A threonine on one helix of the target, an SCP-2 sterol transfer family protein from Butyrivibrio sp. CB08, offers a hydroxyl group in the middle of a largely hydrophobic patch. The binder set against this patch is a nanobody (VHH). Every structure and every effect on binding described here is computed, and nothing has been measured.

Target sequence, possibly one domain of the protein: MKRDAVVTKVRKLAEKADVSNVDFLAVQVNLTDQDPGVFYVEVKDHKINVEPYDYHDRNCAISIKSDDFIKLISGKLDPVAAFTIGKLKVDGDIGKALEFSKLLK

Starting binder: QVQLVESGGGLVQPGRSLRLSCAASGYTFSAVVPAWYRQAPGKQRELVASIINEVFTYYADSVKGRFTISRDNGKNTVYLQMNSLKPEDTAVYYCNVDNTGYWGQGTQVTVSS

Structure prediction before any mutation:
Amino acid sequence: MKRDAVVTKVRKLAEKADVSNVDFLAVQVNLTDQDPGVFYVEVKDHKINVEPYDYHDRNCAISIKSDDFIKLISGKLDPVAAFTIGKLKVDGDIGKALEFSKLLK
Amino acid sequence: QVQLVESGGGLVQPGRSLRLSCAASGYTFSAVVPAWYRQAPGKQRELVASIINEVFTYYADSVKGRFTISRDNGKNTVYLQMNSLKPEDTAVYYCNVDNTGYWGQGTQVTVSS
Repeated sequence: MKRDAVVTKVRKLAEKADVSNVDFLAVQVNLTDQDPGVFYVEVKDHKINVEPYDYHDRNCAISIKSDDFIKLISGKLDPVAAFTIGKLKVDGDIGKALEFSKLLK
Repeated sequence: QVQLVESGGGLVQPGRSLRLSCAASGYTFSAVVPAWYRQAPGKQRELVASIINEVFTYYADSVKGRFTISRDNGKNTVYLQMNSLKPEDTAVYYCNVDNTGYWGQGTQVTVSS
């Protein structure tokens, strides 16, 4: 799935997400099979932003194939399992990456 | 240089328990994700359980509620407690620390009447 289609899907999920208990979460996503492949998800002031460009003040960066990312956010791929078997790679705060993965369900 | 030694397998009746151990040498557990895999004859190796930061756990659906992964960083050891064993659990069990690429020889678990 192309990056822009993934961003549209993530924005729709973000409209439904409950972030009332999330102070700050910033994740750079790299869809390793797509070019362009980068976007970010930021939770700040209990509001989610999803934008298709690089982000400087991130907690972590994740790298994953686009199809695996869709499985992850649709609940068909467990994020701990994905990390364990190497489908999900994380640079930076792994706890924040796993929190992000569970936020969008 | 890194060695993984699984132990604790055996032949048991259905409904019994086993505790598997995986002793690691040649590195420290602090930065790795321990996991248990299993492989039955003619099947692909599957992830059974893993634990990240002693907080984030994964269990395969077929073992949820029956198996528990744990670790003792002071002993460089990871455990798999297997309760209510079923014939379908028959397999060779392997521990792995995913970032090393190293596999132990495995330990056979056979659940049979």

Residues are numbered sequentially along each chain, without an antibody numbering scheme. The threonine is target T84. Around it lie V80, A81, F83, I85, I94, G95 and L98 in helices, and D78 and G86 in loops.

In the starting model, binder S50 in CDR2 rests against T84 and hydrogen bonds to it. Also in CDR2, I52 meets target V80, F83 and L98, F56 covers G95 and L98, and Y58 lies across D78, V80 and A81. V33 in CDR1 contacts target F83, and framework L47 contacts A81, T84 and I85.

Each trial makes substitutions in the reference, the best design so far, and is judged against it.

## Trial 1: E54G

The E54G variant is predicted to bind the target about as well as the starting design. Neither glutamate nor glycine at this CDR2 position keeps a steady contact with the target. Removing the negative charge and freeing the backbone probably matter little because the residue sits outside the interface. The reference stays as it is.

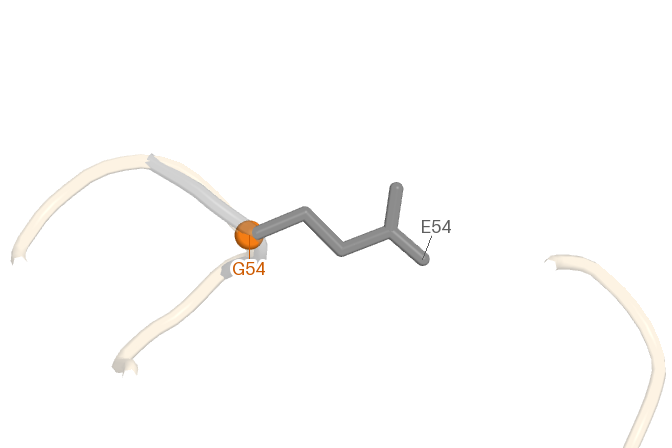
Close-up of binder E54G, with the old side chain gray and the new one orange; target residues are blue in these close-ups, but none is near enough to appear here. Each close-up shows one of several predicted models, with close polar atoms joined by dashes; the discussion ignores those that don't recur across predictions.

## Trial 2: N99V

The CDR3 substitution N99V leaves predicted binding essentially as is. The asparagine has no steady partner, whereas the valine reaches target I85. Two aliphatic side chains are a reasonable match, but the added contact brings no evident benefit, perhaps because it lies at the edge of the site. N99 is retained.

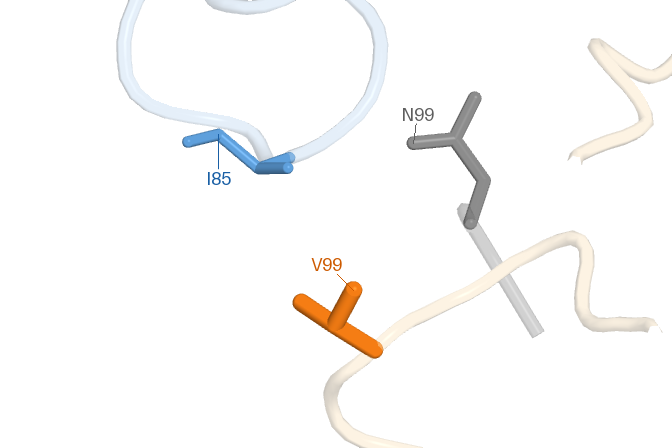
Binder N99V beside target I85, with the old binder laid onto the new pose.

## Trial 3: V32I/F56Y/T100L

Following V32I/F56Y/T100L, the binder is expected to bind the target more strongly. In CDR2, Y56 covers target G95 and L98 just as the phenylalanine does. Glycine has no side chain, so it leaves room for a flat ring to lie close to the helix. Positions 32 in CDR1 and 100 in CDR3 become more hydrophobic, though neither has a steady target contact before or after.

The new contact comes from an unchanged residue, binder V33, which now meets target T84 as well as F83. This suggests a small adjustment in how CDR1 sits, but no single substitution can take the credit. All three are carried into the new reference.

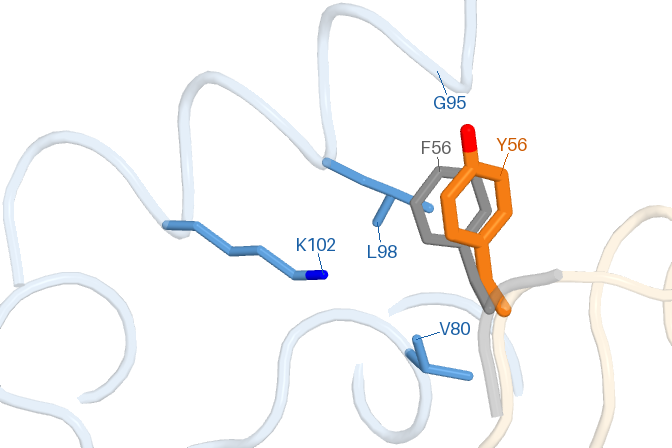
Binder F56Y with target V80, G95, L98 and K102.

## Trial 4: S50R

S50R in the binder is expected to lower affinity for the target sharply. The serine fits against target T84 and hydrogen bonds to it, while the arginine variant cannot be placed on the target with any confidence. A long, charged side chain probably finds too little room where the two surfaces come this close. S50 is kept.

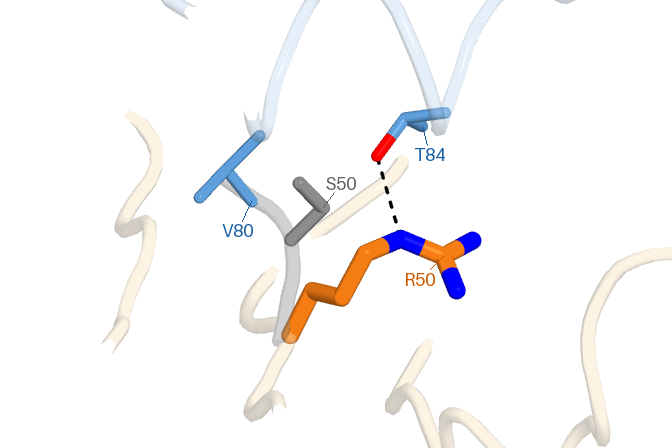
Binder S50R with target V80 and T84.

## Trial 5: I52L

The I52L variant binds the target worse in the prediction. In the reference, I52 sits against target V80 and F83. Leucine gives up both and only grazes I94 and L98, and binder V33 loses its contact with T84.

The two side chains are isomers of similar hydrophobicity, so shape is the likely cause. Isoleucine branches next to the backbone and leucine one carbon farther out, which appears to put its bulk in a less useful place. The reference is unchanged.

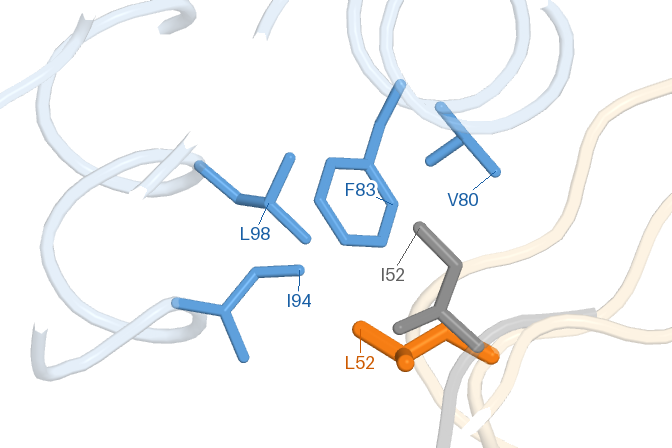
Binder I52L among target V80, F83, I94 and L98.

## Trial 6: I52L/Y56V/N99I

Together, I52L/Y56V/N99I in CDR2 and CDR3 greatly weaken predicted binding. No reliable arrangement of the complex emerges. In the reference, I52 meets target V80 and F83, Y56 covers G95 and L98, and N99 has come to rest against I85.

The loss exceeds that of I52L alone, so at least one of the other substitutions seems to add to it. Valine may be too short to replace the ring at 56, but its effect cannot be separated from that of N99I. None is kept.

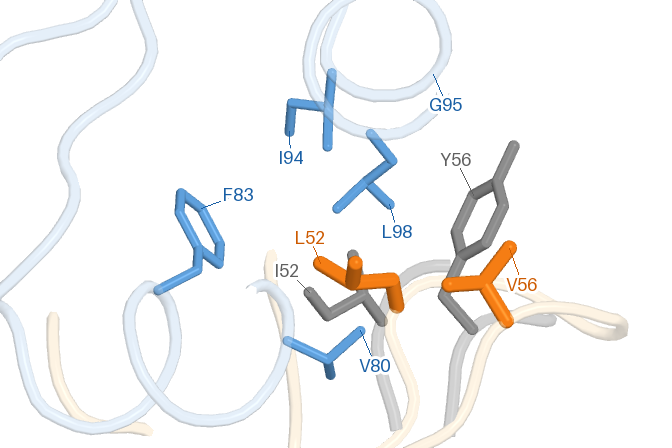
Binder I52L and Y56V with target V80, F83, I94, G95 and L98.

## Trial 7: I52D

Following I52D, the binder is modelled as binding far more weakly. The isoleucine's contacts with target V80 and F83 give way to a complex too uncertain to interpret. Burying a carboxylate here would strip it of water and offer only nonpolar side chains in return, a plausible reason for so large a loss. I52 stays.

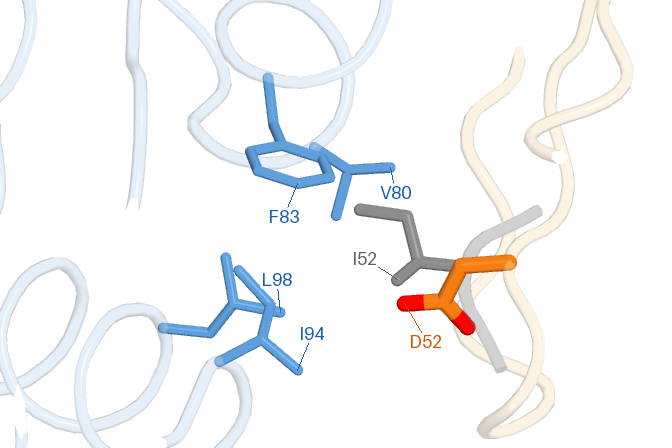
Binder I52D with target V80, F83, I94 and L98, the variant laid onto the earlier design's pose.

## Trial 8: I52L/N99V/G101S

I52L/N99V/G101S in the binder is expected to lower affinity. Leucine again leaves target V80 and F83, this time settling against I94. In CDR3, V99 only brushes target T84 and I85, where the asparagine has a fuller contact with I85. Position 101 has no steady partner as either glycine or serine.

The result resembles I52L alone, so the leucine is the likeliest cause, and the CDR3 substitutions do not make up for it. The reference stands.

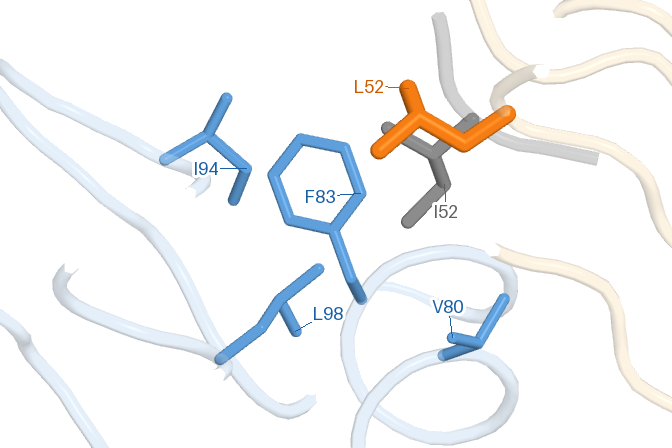
Binder I52L, from the triple variant, with target V80, F83, I94 and L98.

## Trial 9: I52T

The I52T variant is computed to bind the target worse. Threonine keeps the contact with target F83 but loses V80. It branches next to the backbone as isoleucine does, yet it is shorter and carries a hydroxyl. Branching alone is apparently insufficient, and the position seems to need isoleucine's nonpolar reach too. The substitution is dropped.

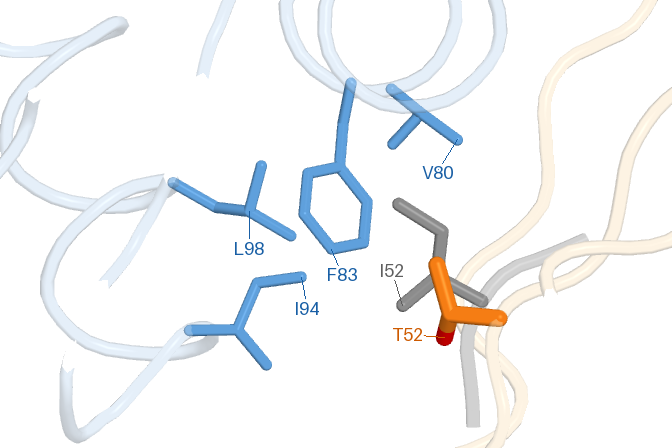
Binder I52T with target V80, F83, I94 and L98.

## Trial 10: P34M

The CDR1 substitution P34M strengthens predicted binding. Neither proline nor methionine makes steady contact with the target, but nearby binder I32 now rests against target F83.

The effect therefore looks indirect. Proline restricts the backbone and lacks an amide hydrogen, so replacing it may let CDR1 settle into a shape that brings I32 alongside the aromatic ring. Methionine might also improve packing within the binder. P34M is carried forward, and this variant becomes the reference.

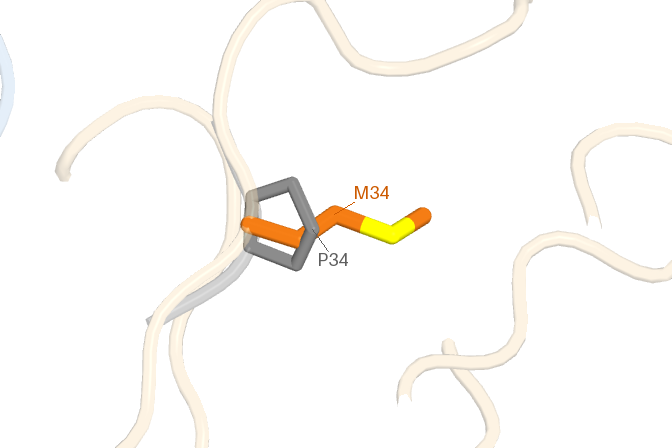
Binder P34M, with no target residue close enough to be drawn.

## Trial 11: I52T/Y56M/Y58H

Following I52T/Y56M/Y58H, predicted binding is much weaker. T52 only skims target V80 and L98, in place of isoleucine's hold on V80 and F83. M56 keeps target L98 but leaves G95, while H58 retains the tyrosine's partners, D78, V80 and A81. Binder I32 picks up target I94.

I52T is already unfavorable alone, and losing the ring at 56 may thin the CDR2 surface further. The share of each substitution is unresolved, and all three are discarded.

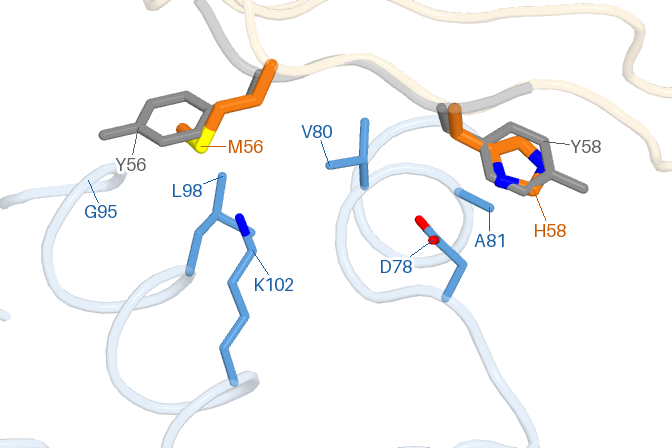
Binder Y58H and Y56M with target D78, V80, A81, G95, L98 and K102.

## Trial 12: I32P/I52F/Y58V

I32P/I52F/Y58V in the binder is expected to lower affinity by a wide margin. Position 32 moves from target F83 to I94. F52 reaches target V80, I94 and L98 but loses F83, and the shorter V58 keeps D78 and V80 without A81.

The changes spread across the interface. Binder Y37 now contacts target T84 and hydrogen bonds to its backbone, and L47 gains I85, while V33 loses T84 and Y56 loses G95. The binder appears to have shifted, and its new contacts seem poor compensation for the old fit around F83. The reference is retained.

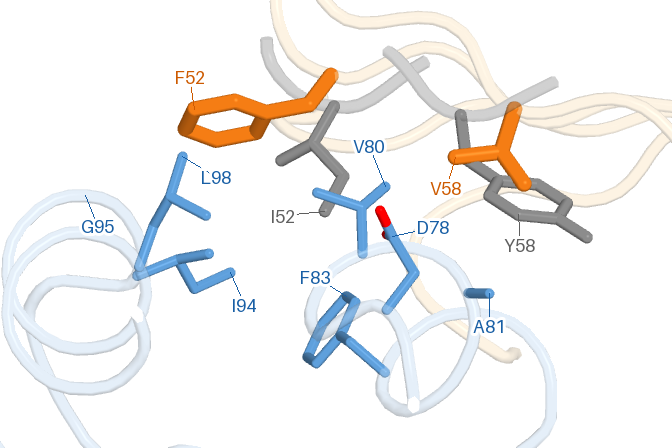
Binder I52F and Y58V with target D78, V80, A81, F83, I94, G95 and L98.

## Trial 13: S50V/Y58F/N99G

The S50V/Y58F/N99G variant is predicted to bind the target far worse. Its position on the target is too uncertain for contacts to be assigned. In the reference, S50 hydrogen bonds to target T84, Y58 spans D78, V80 and A81, and N99 now lightly touches T84, I85 and G86.

Valine at 50 adds bulk and cannot make the serine's hydrogen bond, so it is a reasonable suspect, although this trial does not isolate it. Nothing is carried forward.

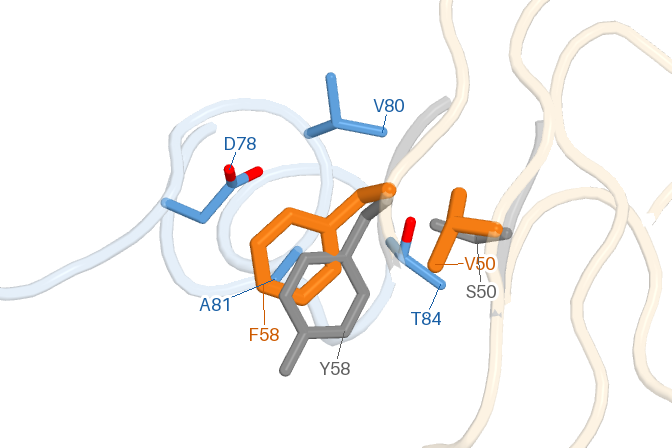
Binder Y58F and S50V with target D78, V80, A81 and T84, the variant laid onto the earlier design's pose.

## Trial 14: S50G/Y58W/N99S

The CDR2 and CDR3 substitutions S50G/Y58W/N99S weaken modelled binding. G50 loses the hydrogen bond to target T84 and is left only just in contact with it. W58 keeps target D78, V80 and A81, and binder Y56 gains V80. S99 replaces the asparagine's light touches with hydrogen bonds to the backbone of target T84 and G86.

Those bonds do not rescue the design. The milder loss than in the variants with arginine or valine at 50 would fit glycine avoiding a clash while still lacking the hydroxyl, though the accompanying substitutions blur that comparison. The reference stays.

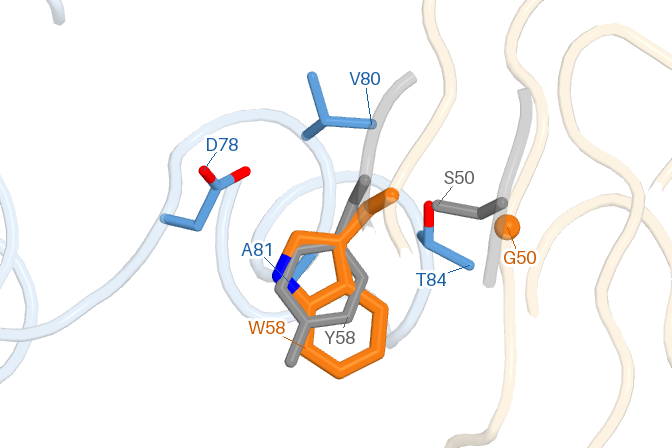
Binder Y58W and S50G with target D78, V80, A81 and T84.

## Trial 15: A35Q

Following A35Q, the binder is expected to bind much more weakly. The CDR1 alanine makes only a glancing contact with target T84, yet with glutamine no dependable complex is obtained. A light contact need not mean spare room: the longer, polar side chain may crowd T84 or neighboring binder residues. A35 is kept.

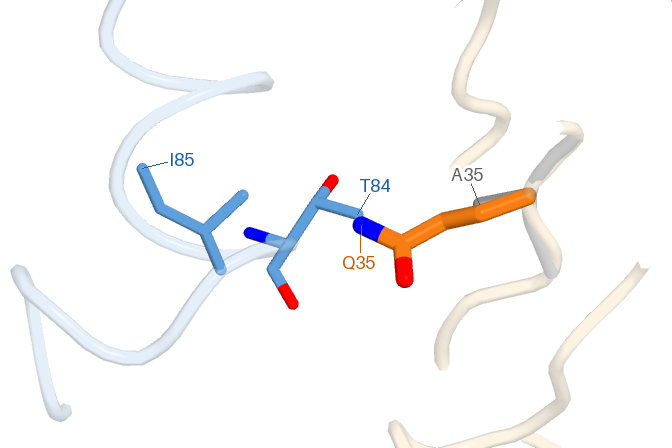
Binder A35Q near target T84 and I85, the variant laid onto the earlier design's pose.

## Trial 16: V33Y/Y56F/N99H

V33Y/Y56F/N99H in the binder is expected to reduce affinity severely. The model finds no trustworthy placement for this variant. In the reference, V33 fits against target F83 and T84, Y56 covers G95 and L98, and N99 skims T84, I85 and G86.

Phenylalanine at 56 makes the same contacts in the starting design, so suspicion falls more on the other two substitutions. Tyrosine may be too large for the valine's space, but N99H cannot be excluded. The set is dropped.

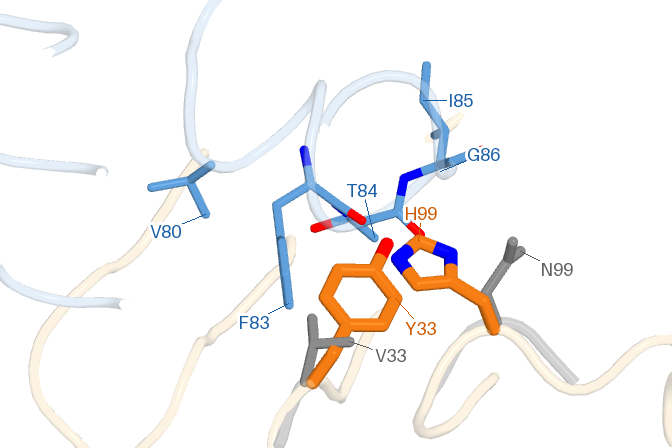
Binder N99H and V33Y with target V80, F83, T84, I85 and G86, the variant laid onto the earlier design's pose.

## Trial 17: Y58F

The Y58F variant is predicted to bind the target about as well as the reference. Phenylalanine keeps the contacts with target D78, V80 and A81, which suggests that the ring does the work and the hydroxyl adds little, even beside an aspartate. It also points to S50V, N99G or their combination as the source of the loss in trial 13. With no clear gain, Y58 remains.

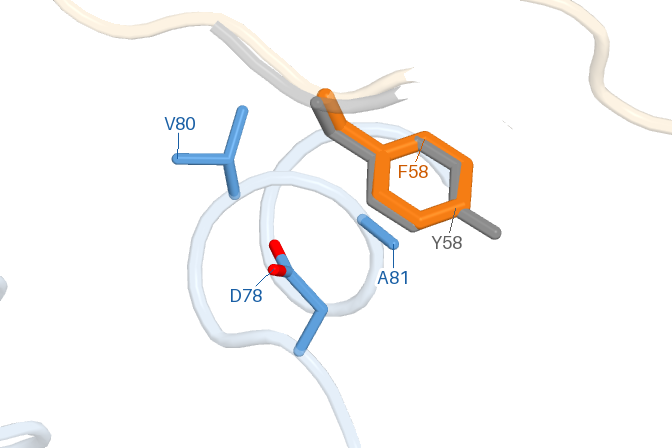
Binder Y58F with target D78, V80 and A81.

## The resulting design

The best design overall is that of trial 10, which differs from the start by V32I/P34M/F56Y/T100L. It is predicted to bind far better than the starting binder, with moderate confidence in the modelled interface.

Final binder: QVQLVESGGGLVQPGRSLRLSCAASGYTFSAIVMAWYRQAPGKQRELVASIINEVYTYYADSVKGRFTISRDNGKNTVYLQMNSLKPEDTAVYYCNVDNLGYWGQGTQVTVSS

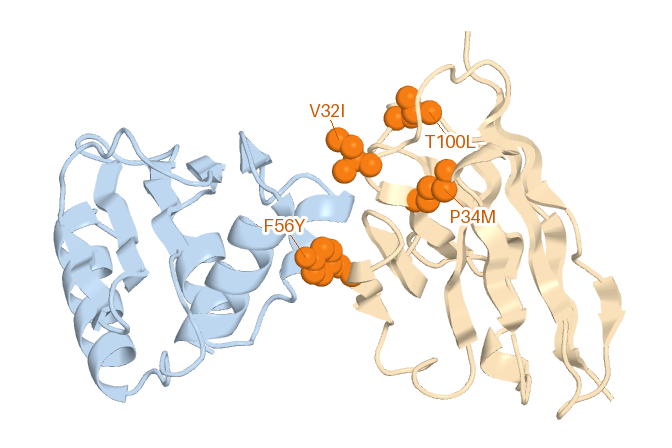
The whole final complex, with the target pale blue, the binder pale orange and the side chains that differ from the start shown as orange spheres.

## What the target wants

The predictions favor a close, mostly nonpolar fit around target V80, F83 and T84. At binder position 52 they favor isoleucine, which reaches both V80 and F83; leucine, threonine and aspartate each do worse alone. Facing target T84, they favor serine at 50, small and able to hydrogen bond, with alanine at 35 and framework L47 against A81 and T84.

Aromatic rings flank this core in the best models. Binder Y56 covers target G95 and L98, and either tyrosine or phenylalanine at 58 covers D78, V80 and A81. In CDR1, the models favor I32 and V33 against target F83, supported indirectly by methionine in place of proline at 34. Y56, I32 and L100 arrive together, so their separate value is unknown.

The predictions argue against charge at binder positions 50 and 52, against a long side chain at 35 and, less certainly, against a bulky one at 33. Removing the charge at 54 or adding contacts from 99 brings no predicted gain in these trials, and new contacts elsewhere do not make up for disturbing the fit to target V80, F83 and T84.